Side-chain changes in a nanobody designed against an HxlR-type helix-turn-helix protein

The starting design was a 126-residue nanobody (VHH), modelled against a surface of helices, strands and loops on an HTH hxlR-type domain-containing protein from unclassified Theionarchaea. No experiments were involved: all structures and binding effects were predicted by computation. Residues are numbered sequentially along each chain, without an antibody numbering scheme.

Target sequence: MPKIKRELEYRFLYTLGLKGTIRILKFLKKHGKGQYKDLLELDLIVSTLNDRVRTLIKMGLISHNITLIEKREEWYTLTKKGKKVLNLVLKLEKVIKEQ

Starting nanobody: QVQLVESGGGLVQPGGSLRLSCAASGFSFNSDLVIAMGWFRQAPGQGLEAVAAINGNGGDTYYADSVKGRFTISRDNSKNTLYLQMNSLRAEDTAVYYCAAVVLSKRYGGSYPQYWGQGTLVTVSS

Co-folded model of the target and the binder:
């Protein structure tokens, strides 16, 4: 299937469905922010976590924040867009699970 | 193809002001790939010191204690240029100033700037 270069009508849905994507968004919504070490605890192998974080940043759903100064800190937060997308995903999930 | 080019350095008396510019090419400041940009300096015989930083989309700024209240970092995304306004300059501000950028990479451990300018000399002397 994937190797025949199938054209996806809704590529963003495929991307949102990848392992860990919604898990990261939910974590950041619940906690307000997260450091990389916190995201490592989400039961993802490192290569997958890095790929998902990179993808979420490119989609504009999370922000990567860095101070660079003496007390160098890094953390991730949901963007306004990320919050809206997650809320819509959760609503979609609720509808699909209705009896 | 990423290039950072500083300008605006020179000789100035204590108490004076300078404005440094850093023109970027090969990437856009609006890109989600640019995490942060900053100014670093190196005085003669000293190590490299981070002076000021500005985050990508958020625009939050950070300053070393030695320059707080005197220096202001800013950027103009339409001109793809980073600035450092330096006021109330002191002899100890004498250094080569470097513009630097942190871009998104495959590795997330230790986010050090990957791209650096050639530097511009600032000399504060009476």
């Amino acid at each position: 299937m994937p190797k025949i270069k199938r054209e996806l009508e809704y590529r963003f849905l495929y991307t949102l469905g990848l392992k860990g994507t919604i898990r990261i968004l939910k974590f950041l919504k619940k906690h307000g922010k997260g450091q990389y070490k916190d995201l490592l605890e989400l039961d993802l192998i490192v290569s997958t976590l890095n790929d998902r974080v990179r993808t979420l940043i490119k989609m504009g759903l999370i922000s990567h924040n860095i101070t660079l100064i003496e007390k160098r800190e890094e953390w991730y937060t949901l963007t306004k867009k990320g919050k809206k997308v997650l809320n819509l995903v959760l609503k979609l999930e609720k509808v699909i699970k209705e009896q | 193809q990423v290039q950072l080019v500083e300008s605006g350095g020179g000789l100035v008396q204590p108490g004076g002001s300078l404005r440094l510019s850093c023109a970027a090419s090969g990437f856009s400041f609006n890109s989600d790939l640019v995490i942060a940009m900053g100014w670093f300096r190196q005085a003669p015989g000293q190590g490299l010191e981070a002076v000021a930083a500005i985050n990508g989309n958020g625009g939050d700024t950070y300053y070393a204690d030695s320059v707080k209240g005197r220096f202001t970092i800013s950027r103009d995304n339409s001109k793809n240029t980073l600035y450092l306004q330096m006021n109330s300059l002191r002899a100890e501000d004498t250094a080569v100033y470097y513009c630097a950028a942190v871009v998104l990479s495959k590795r997330y451990g230790g986010s050090y700037p990957q791209y650096w300018g050639q530097g511009t000399l600032v000399t504060v002397s009476s």

In the nanobody's CDR1, Asp32 and Leu33 rested against target Lys58, and Ile35 against target His64 and Ile66. CDR2 residues Ala53, Asn55 and Tyr62, with framework Ala50, covered the target stretch from Ile66 to Ile69, while framework Asp65 lay near the like-charged target Glu70. CDR3 reached the target's helices, placing Leu104 on Arg54 and Ile57, and Tyr108 on Tyr36 and Asn50. Further along CDR3, Ser111 and Tyr112 hydrogen-bonded to target Glu74 and Arg72, respectively. Each variant was made from, and compared with, the best design up to that point, called the working design. All changes were in the nanobody.

With S105N/S111T, both in CDR3, predicted binding was reduced. Ser105 had made a backbone hydrogen bond to target Arg54, and Ser111 had bonded to target Glu74 through both backbone and side chain. The variant could not be placed reliably on the target, so the fate of these bonds was unknown, and neither change could be singled out. The starting design was retained.

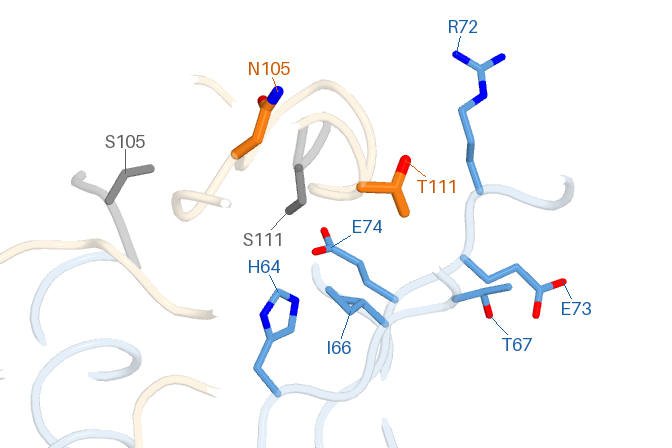
S105N/S111T, with old side chains in gray, new ones in orange, and target residues including His64, Arg72 and Glu74 in blue. Dashes in these pictures mark polar contacts in a single prediction; some don't hold up in repeat predictions, and the text doesn't count them.

Y108L, in CDR3, improved the modelled interface. Leucine kept the tyrosine's contacts with target Tyr36 and Asn50 and also reached Val53. Elsewhere, nanobody Pro113 gained contact with target Leu68, while nanobody Ile35 lost target Ile66. A compact, branched aliphatic group probably fitted this partly hydrophobic helical patch better than a long, flat phenol. This variant became the working design.

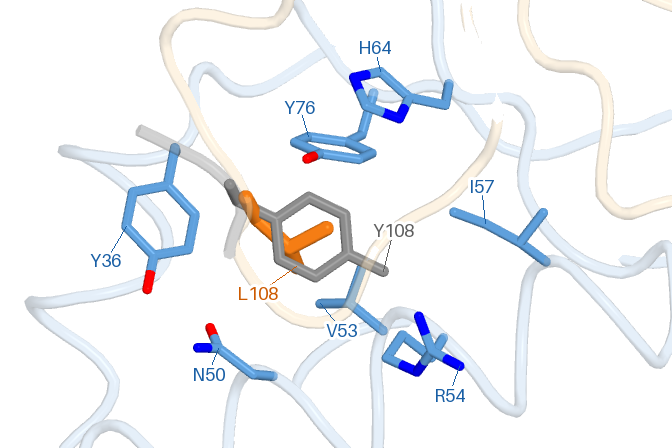
Y108L among target Tyr36, Asn50, Val53, Arg54 and Tyr76.

D32K/Y62A was predicted to destabilize the complex and was set aside. In CDR1, Asp32 had lain against target Lys58, whereas the lysine lay against Gly60, perhaps avoiding a like charge. In CDR2, Tyr62 had covered target Thr67 and Trp75, but alanine only grazed Ile69. The hydrogen bond from nanobody Asn55 to the target backbone also disappeared, although nanobody Ile35 and Ala53 gained some packing. The charge reversal, the missing ring or both could have been responsible.

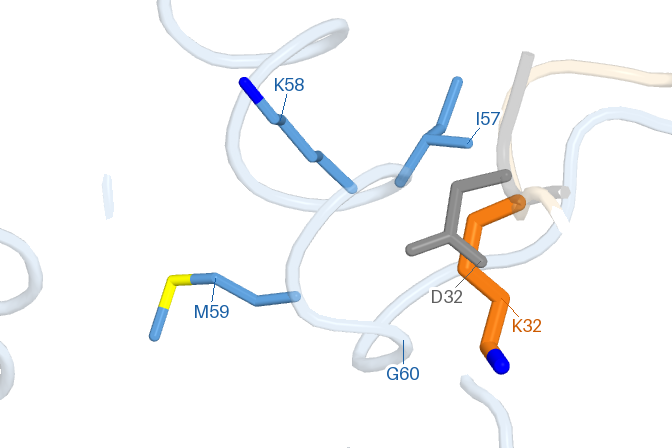
D32K beside target Ile57, Lys58, Met59 and Gly60.

Y62W/Y112F greatly reduced predicted binding and was not kept. Nanobody Tyr62 had rested on target Thr67 and Trp75, while CDR3 Tyr112 had only brushed target Arg72. No dependable binding geometry emerged for the variant. Both positions stayed aromatic, so aromatic character alone was evidently not enough; the larger indole or the loss of a hydroxyl may have mattered.

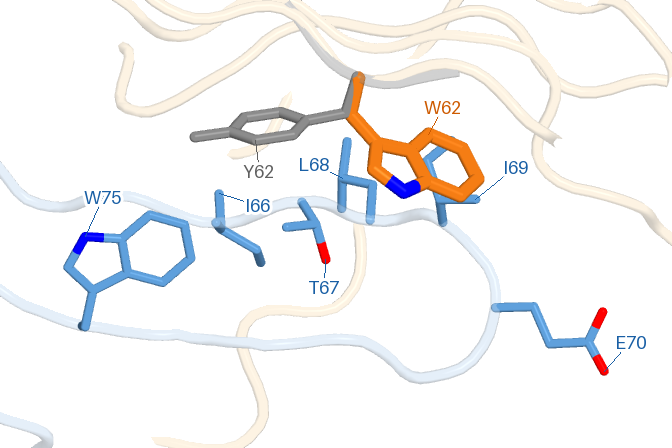
Y62W, with the variant superimposed on the earlier design's pose, near target Thr67, Ile69 and Trp75.

With G38S/L104D, the modelled interface deteriorated severely. Gly38 in CDR1 had made only marginal contact with target Leu68, but Leu104 in CDR3 had nestled against target Arg54, Ile57 and Lys58. The variant's position on the target was uncertain. A plausible cause was the replacement of a hydrophobic contact by a short, charged side chain, although Ser38 might also have contributed. Neither change was adopted.

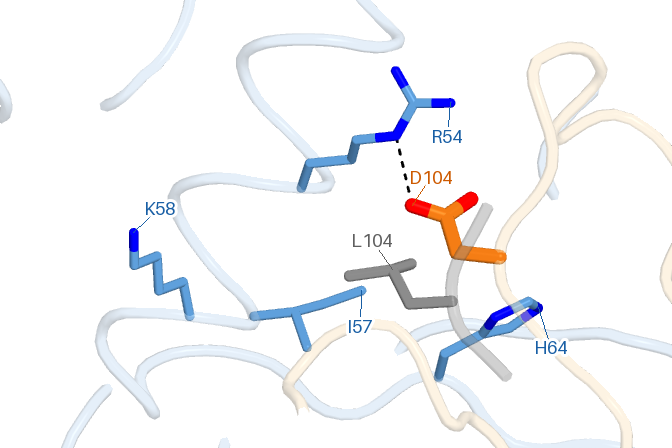
L104D with target Arg54, Ile57, Lys58 and His64.

L33I, in CDR1, left predicted binding essentially unchanged. Leucine had been at the edge of contact with target Lys58, and isoleucine sat more fully against it. The position appeared indifferent to the branching of these similar side chains, and the working design kept Leu33.

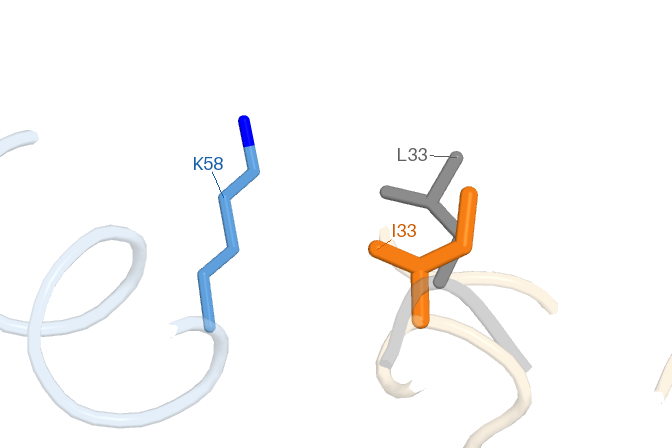
L33I next to target Lys58.

N55Q/L108P was predicted to be harmful. In CDR2, glutamine preserved the hydrogen bond that Asn55 had made to the backbone of target Ile66. In CDR3, proline still met target Tyr36 and Asn50 but lost the leucine's contact with Val53, and nanobody Leu104 parted from target Lys58. These losses pointed toward proline, which has a short reach and constrains the backbone, though its effect was not isolated. The working design stayed as it was.

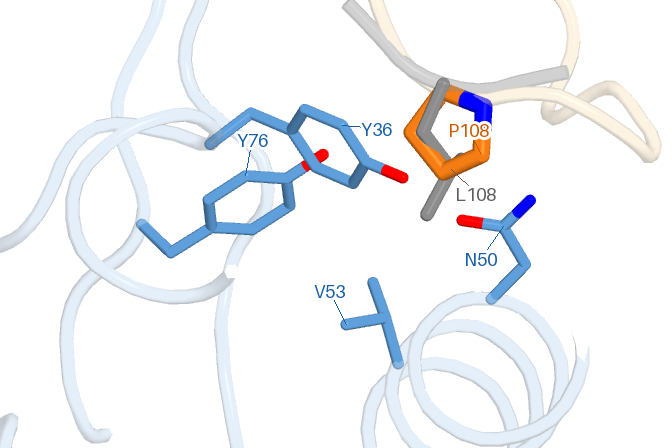
L108P with target Tyr36, Asn50, Val53 and Tyr76.

A36V/N55Y reduced predicted binding and was likewise dropped. In CDR1, valine pressed against target Ile66 and Leu68, which alanine had scarcely reached. Tyr55 kept the asparagine's hydrogen bond to the target Ile66 backbone and added packing there, as did nanobody Val102 and Tyr112. However, nanobody Ala53 moved from target Leu68 to Ile69, and nanobody Tyr62 lost target Thr67 and Trp75. The added bulk may have shifted CDR2, gaining local contacts at the expense of more useful ones.

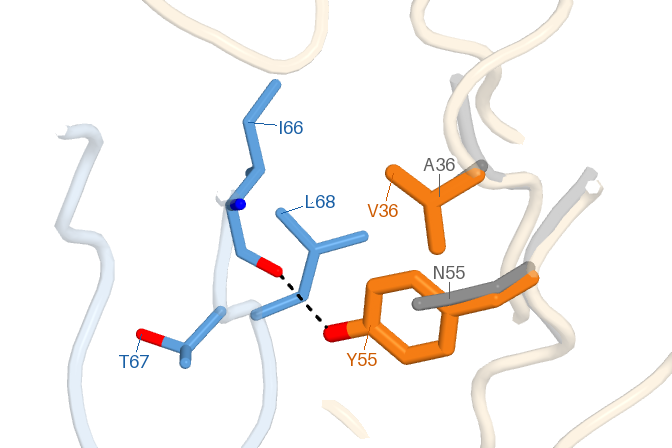
A36V/N55Y, with the earlier nanobody superimposed on the new pose, beside target Ile66, Thr67 and Leu68.

D32T/G110H was predicted to stabilize the complex. Thr32 stayed against target Lys58, as the aspartate had, and neighbouring nanobody Leu33 settled onto the same lysine. In CDR3, the backbone hydrogen bond from Gly110 to target Glu74 gave way to a hydrogen bond from His110 to target Arg72. Closer CDR1 packing, the new bond or a less flexible loop could each have helped. Both changes entered the working design alongside Leu108.

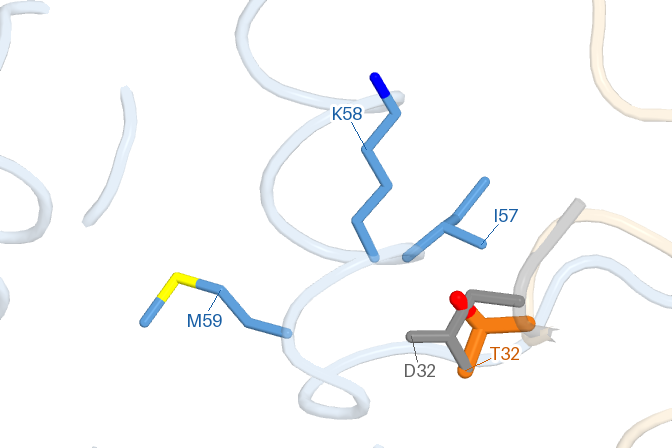
D32T near target Ile57, Lys58 and Met59.

G109R/S111Y, in CDR3, was predicted to be harmless but brought no clear gain. Gly109 had skimmed target Tyr36, Glu74 and Tyr76, and arginine found no lasting partner. Tyr111 kept a hydrogen bond to target Glu74 and laid its ring against His64, Ile66 and Glu74, but lacked the serine's backbone bonds to target Arg72 and Glu74. Nanobody Thr32, Ile35 and Leu108 gained contacts, while Pro113 lost target Leu68. Gains and losses may have cancelled, and the pair was not carried forward.

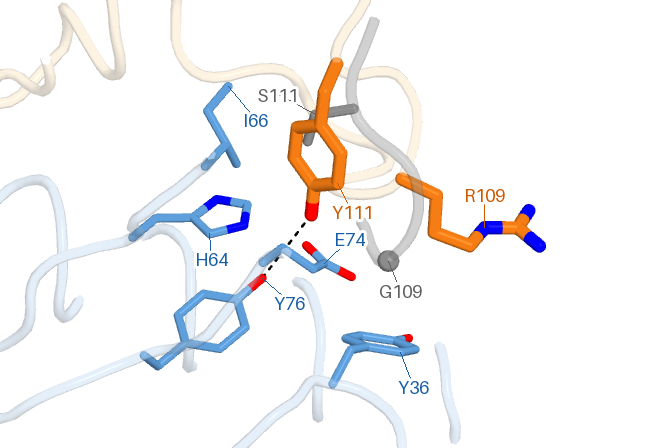
G109R/S111Y with target Tyr36, His64, Ile66, Glu74 and Tyr76.

I35D, in CDR1, was predicted to be strongly harmful. Isoleucine had rested on His64 in a target strand, and with aspartate the nanobody could no longer be positioned with confidence. Because this was the only change, the effect belonged to position 35. The likely reason was the cost of stripping water from a carboxylate at a site suited to nonpolar packing. Ile35 was retained.

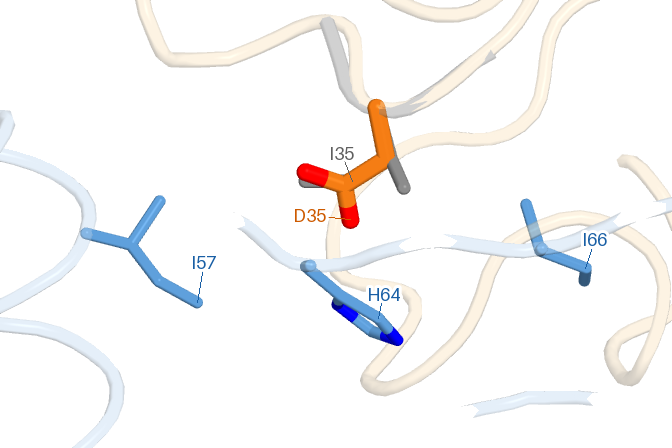
I35D, with the variant overlaid on the earlier design's pose, near target Ile57, His64 and Ile66.

With L33E/G109S, predicted binding was improved. Glu33 lay against target Lys58 as leucine had; its negative charge may have suited that neighbour, although no salt bridge was identified. Ser109 turned the glycine's glancing approach to target Tyr36 into packing. In addition, nanobody Thr32 hydrogen-bonded to the backbone of target Ile57, and nanobody Ile35 and Val102 closed onto target Ile66. The contributions could not be separated, and both changes joined the working design.

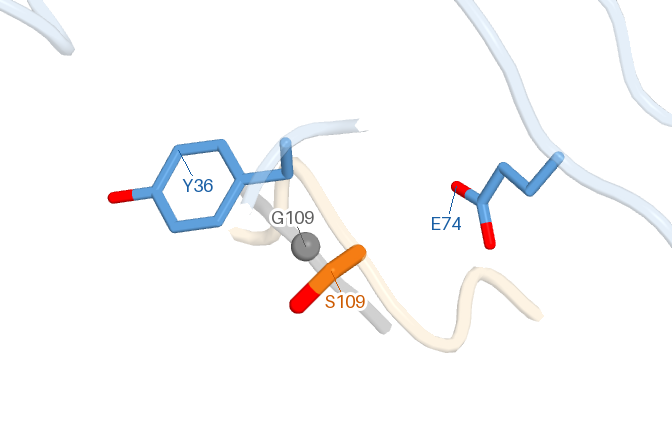
G109S beside target Tyr36 and Glu74.

Y112R/P113E, in CDR3, made the modelled interface deteriorate sharply and was rejected. Tyr112 had leaned on target Arg72 and Pro113 on target Leu68, and the variant gave no trustworthy arrangement for comparison. The changes would have put an arginine near another arginine and a carboxylate near a leucine, while removing proline's restraint on the loop. Any of these could have been costly.

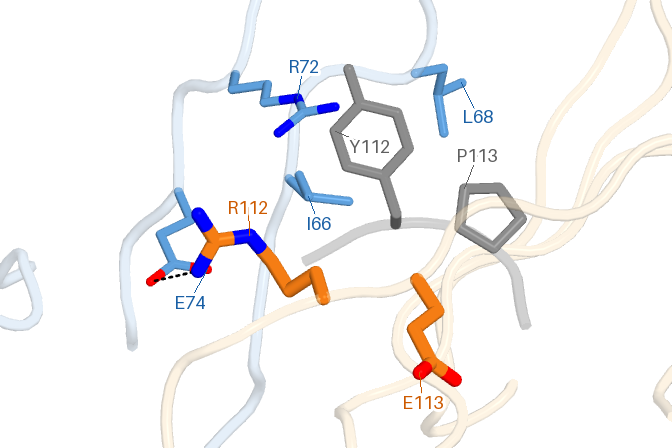
Y112R/P113E with target Ile66, Leu68, Arg72 and Glu74.

L104D/K106S, also in CDR3, was predicted to destabilize the complex greatly. Where leucine had spanned target Arg54, Ile57 and Lys58, aspartate held no persistent contact, and nanobody Thr32 lost its packing against target Lys58. Ser106 formed a backbone hydrogen bond to target Arg54, which Lys106 had hardly touched, but this did not compensate. Despite its positive charges, the site seemed to favor a group that could pack against isoleucine and the hydrocarbon stems of arginine and lysine. The variant was discarded.

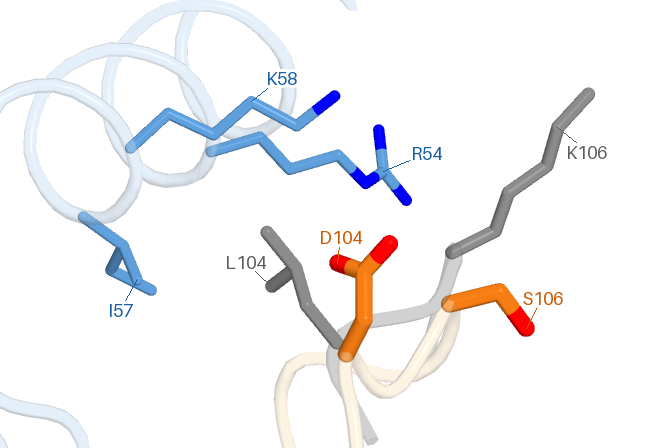
L104D/K106S near target Arg54, Ile57 and Lys58.

For L104D/H110F, predicted binding was again much reduced, and the working design stood. Phe110 preserved the backbone hydrogen bond to target Glu74 that His110 made in the working design at this stage. Asp104 kept only a faint contact with target Arg54 in place of the leucine's broad packing. Nanobody Lys106 gained a backbone bond to that arginine, but nanobody Thr32, Glu33 and Val102 each lost an interaction. L104D was never tested alone, yet its severe outcome with three different partners made it the probable cause.

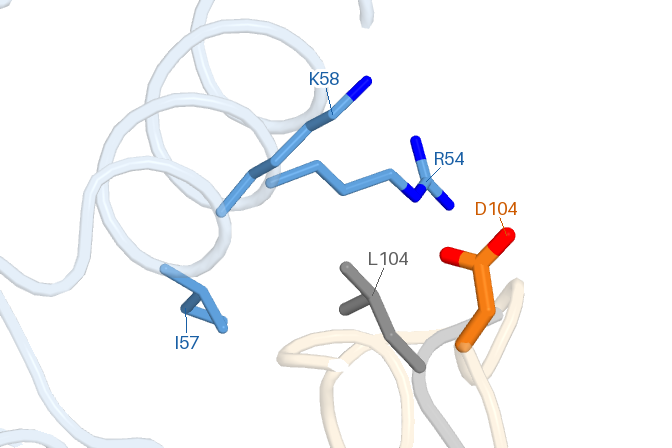
L104D beside target Arg54, Ile57 and Lys58.

L108Y, which restored the starting residue, was predicted to be harmful and was not kept. Leucine had contacted target Tyr36, Asn50, Val53 and Arg54, with a backbone hydrogen bond to target Tyr76. Tyrosine retained only the contact with Tyr36. The preference for leucine thus held in both directions and in different sequence backgrounds.

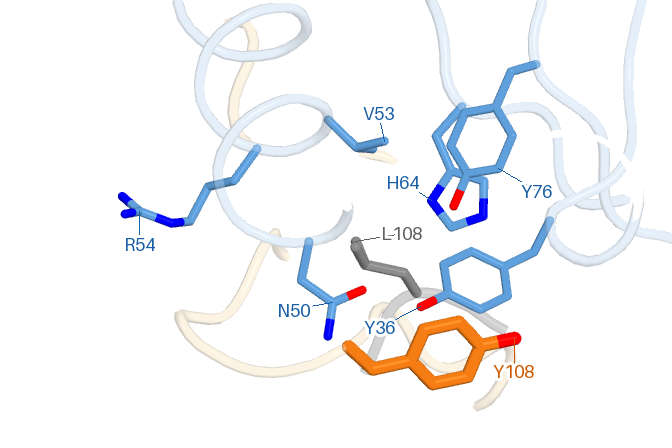
L108Y among target Tyr36, Asn50, Val53, Arg54 and Tyr76.

The best design of the series carried D32T/L33E/Y108L/G109S/G110H. Its predicted binding was greatly improved over the starting design, although the interface was modelled with only moderate confidence.

Final nanobody: QVQLVESGGGLVQPGGSLRLSCAASGFSFNSTEVIAMGWFRQAPGQGLEAVAAINGNGGDTYYADSVKGRFTISRDNSKNTLYLQMNSLRAEDTAVYYCAAVVLSKRLSHSYPQYWGQGTLVTVSS

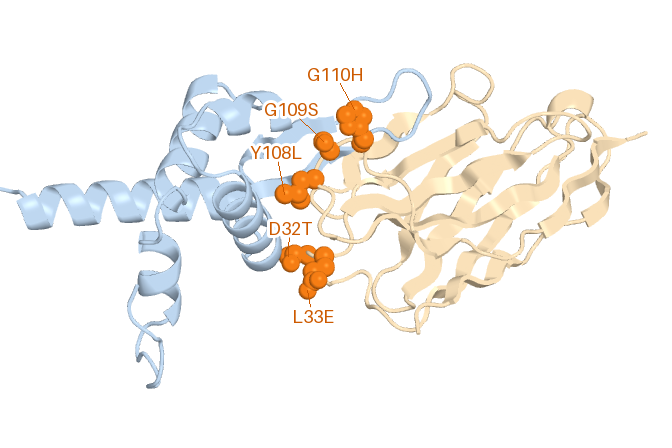
The whole final complex, with the target in pale blue, the nanobody in pale orange, and side chains that differ from the starting design as orange spheres.

Overall, the predictions favored a binder with aliphatic side chains at three positions: Leu108 against target Tyr36, Asn50, Val53 and Arg54; Leu104 against target Arg54, Ile57 and Lys58; and Ile35 against target His64 and Ile66. Around these, the preferred nanobody kept Tyr62 on target Thr67 and Trp75, Tyr112 and Pro113 on target Arg72 and Leu68, and a hydrogen bond from position 111 to target Glu74. Polar residues were favored at nanobody positions 32 and 33, beside target Lys58, and serine and histidine in place of the glycines at 109 and 110, though these preferences rested on paired changes. The predictions argued most strongly against aspartate at nanobody position 35 or 104, even with basic target residues near the latter, and against Y62W/Y112F and Y112R/P113E. They also disfavored tyrosine, and probably proline, at 108, and added bulk at 36 and 55 together.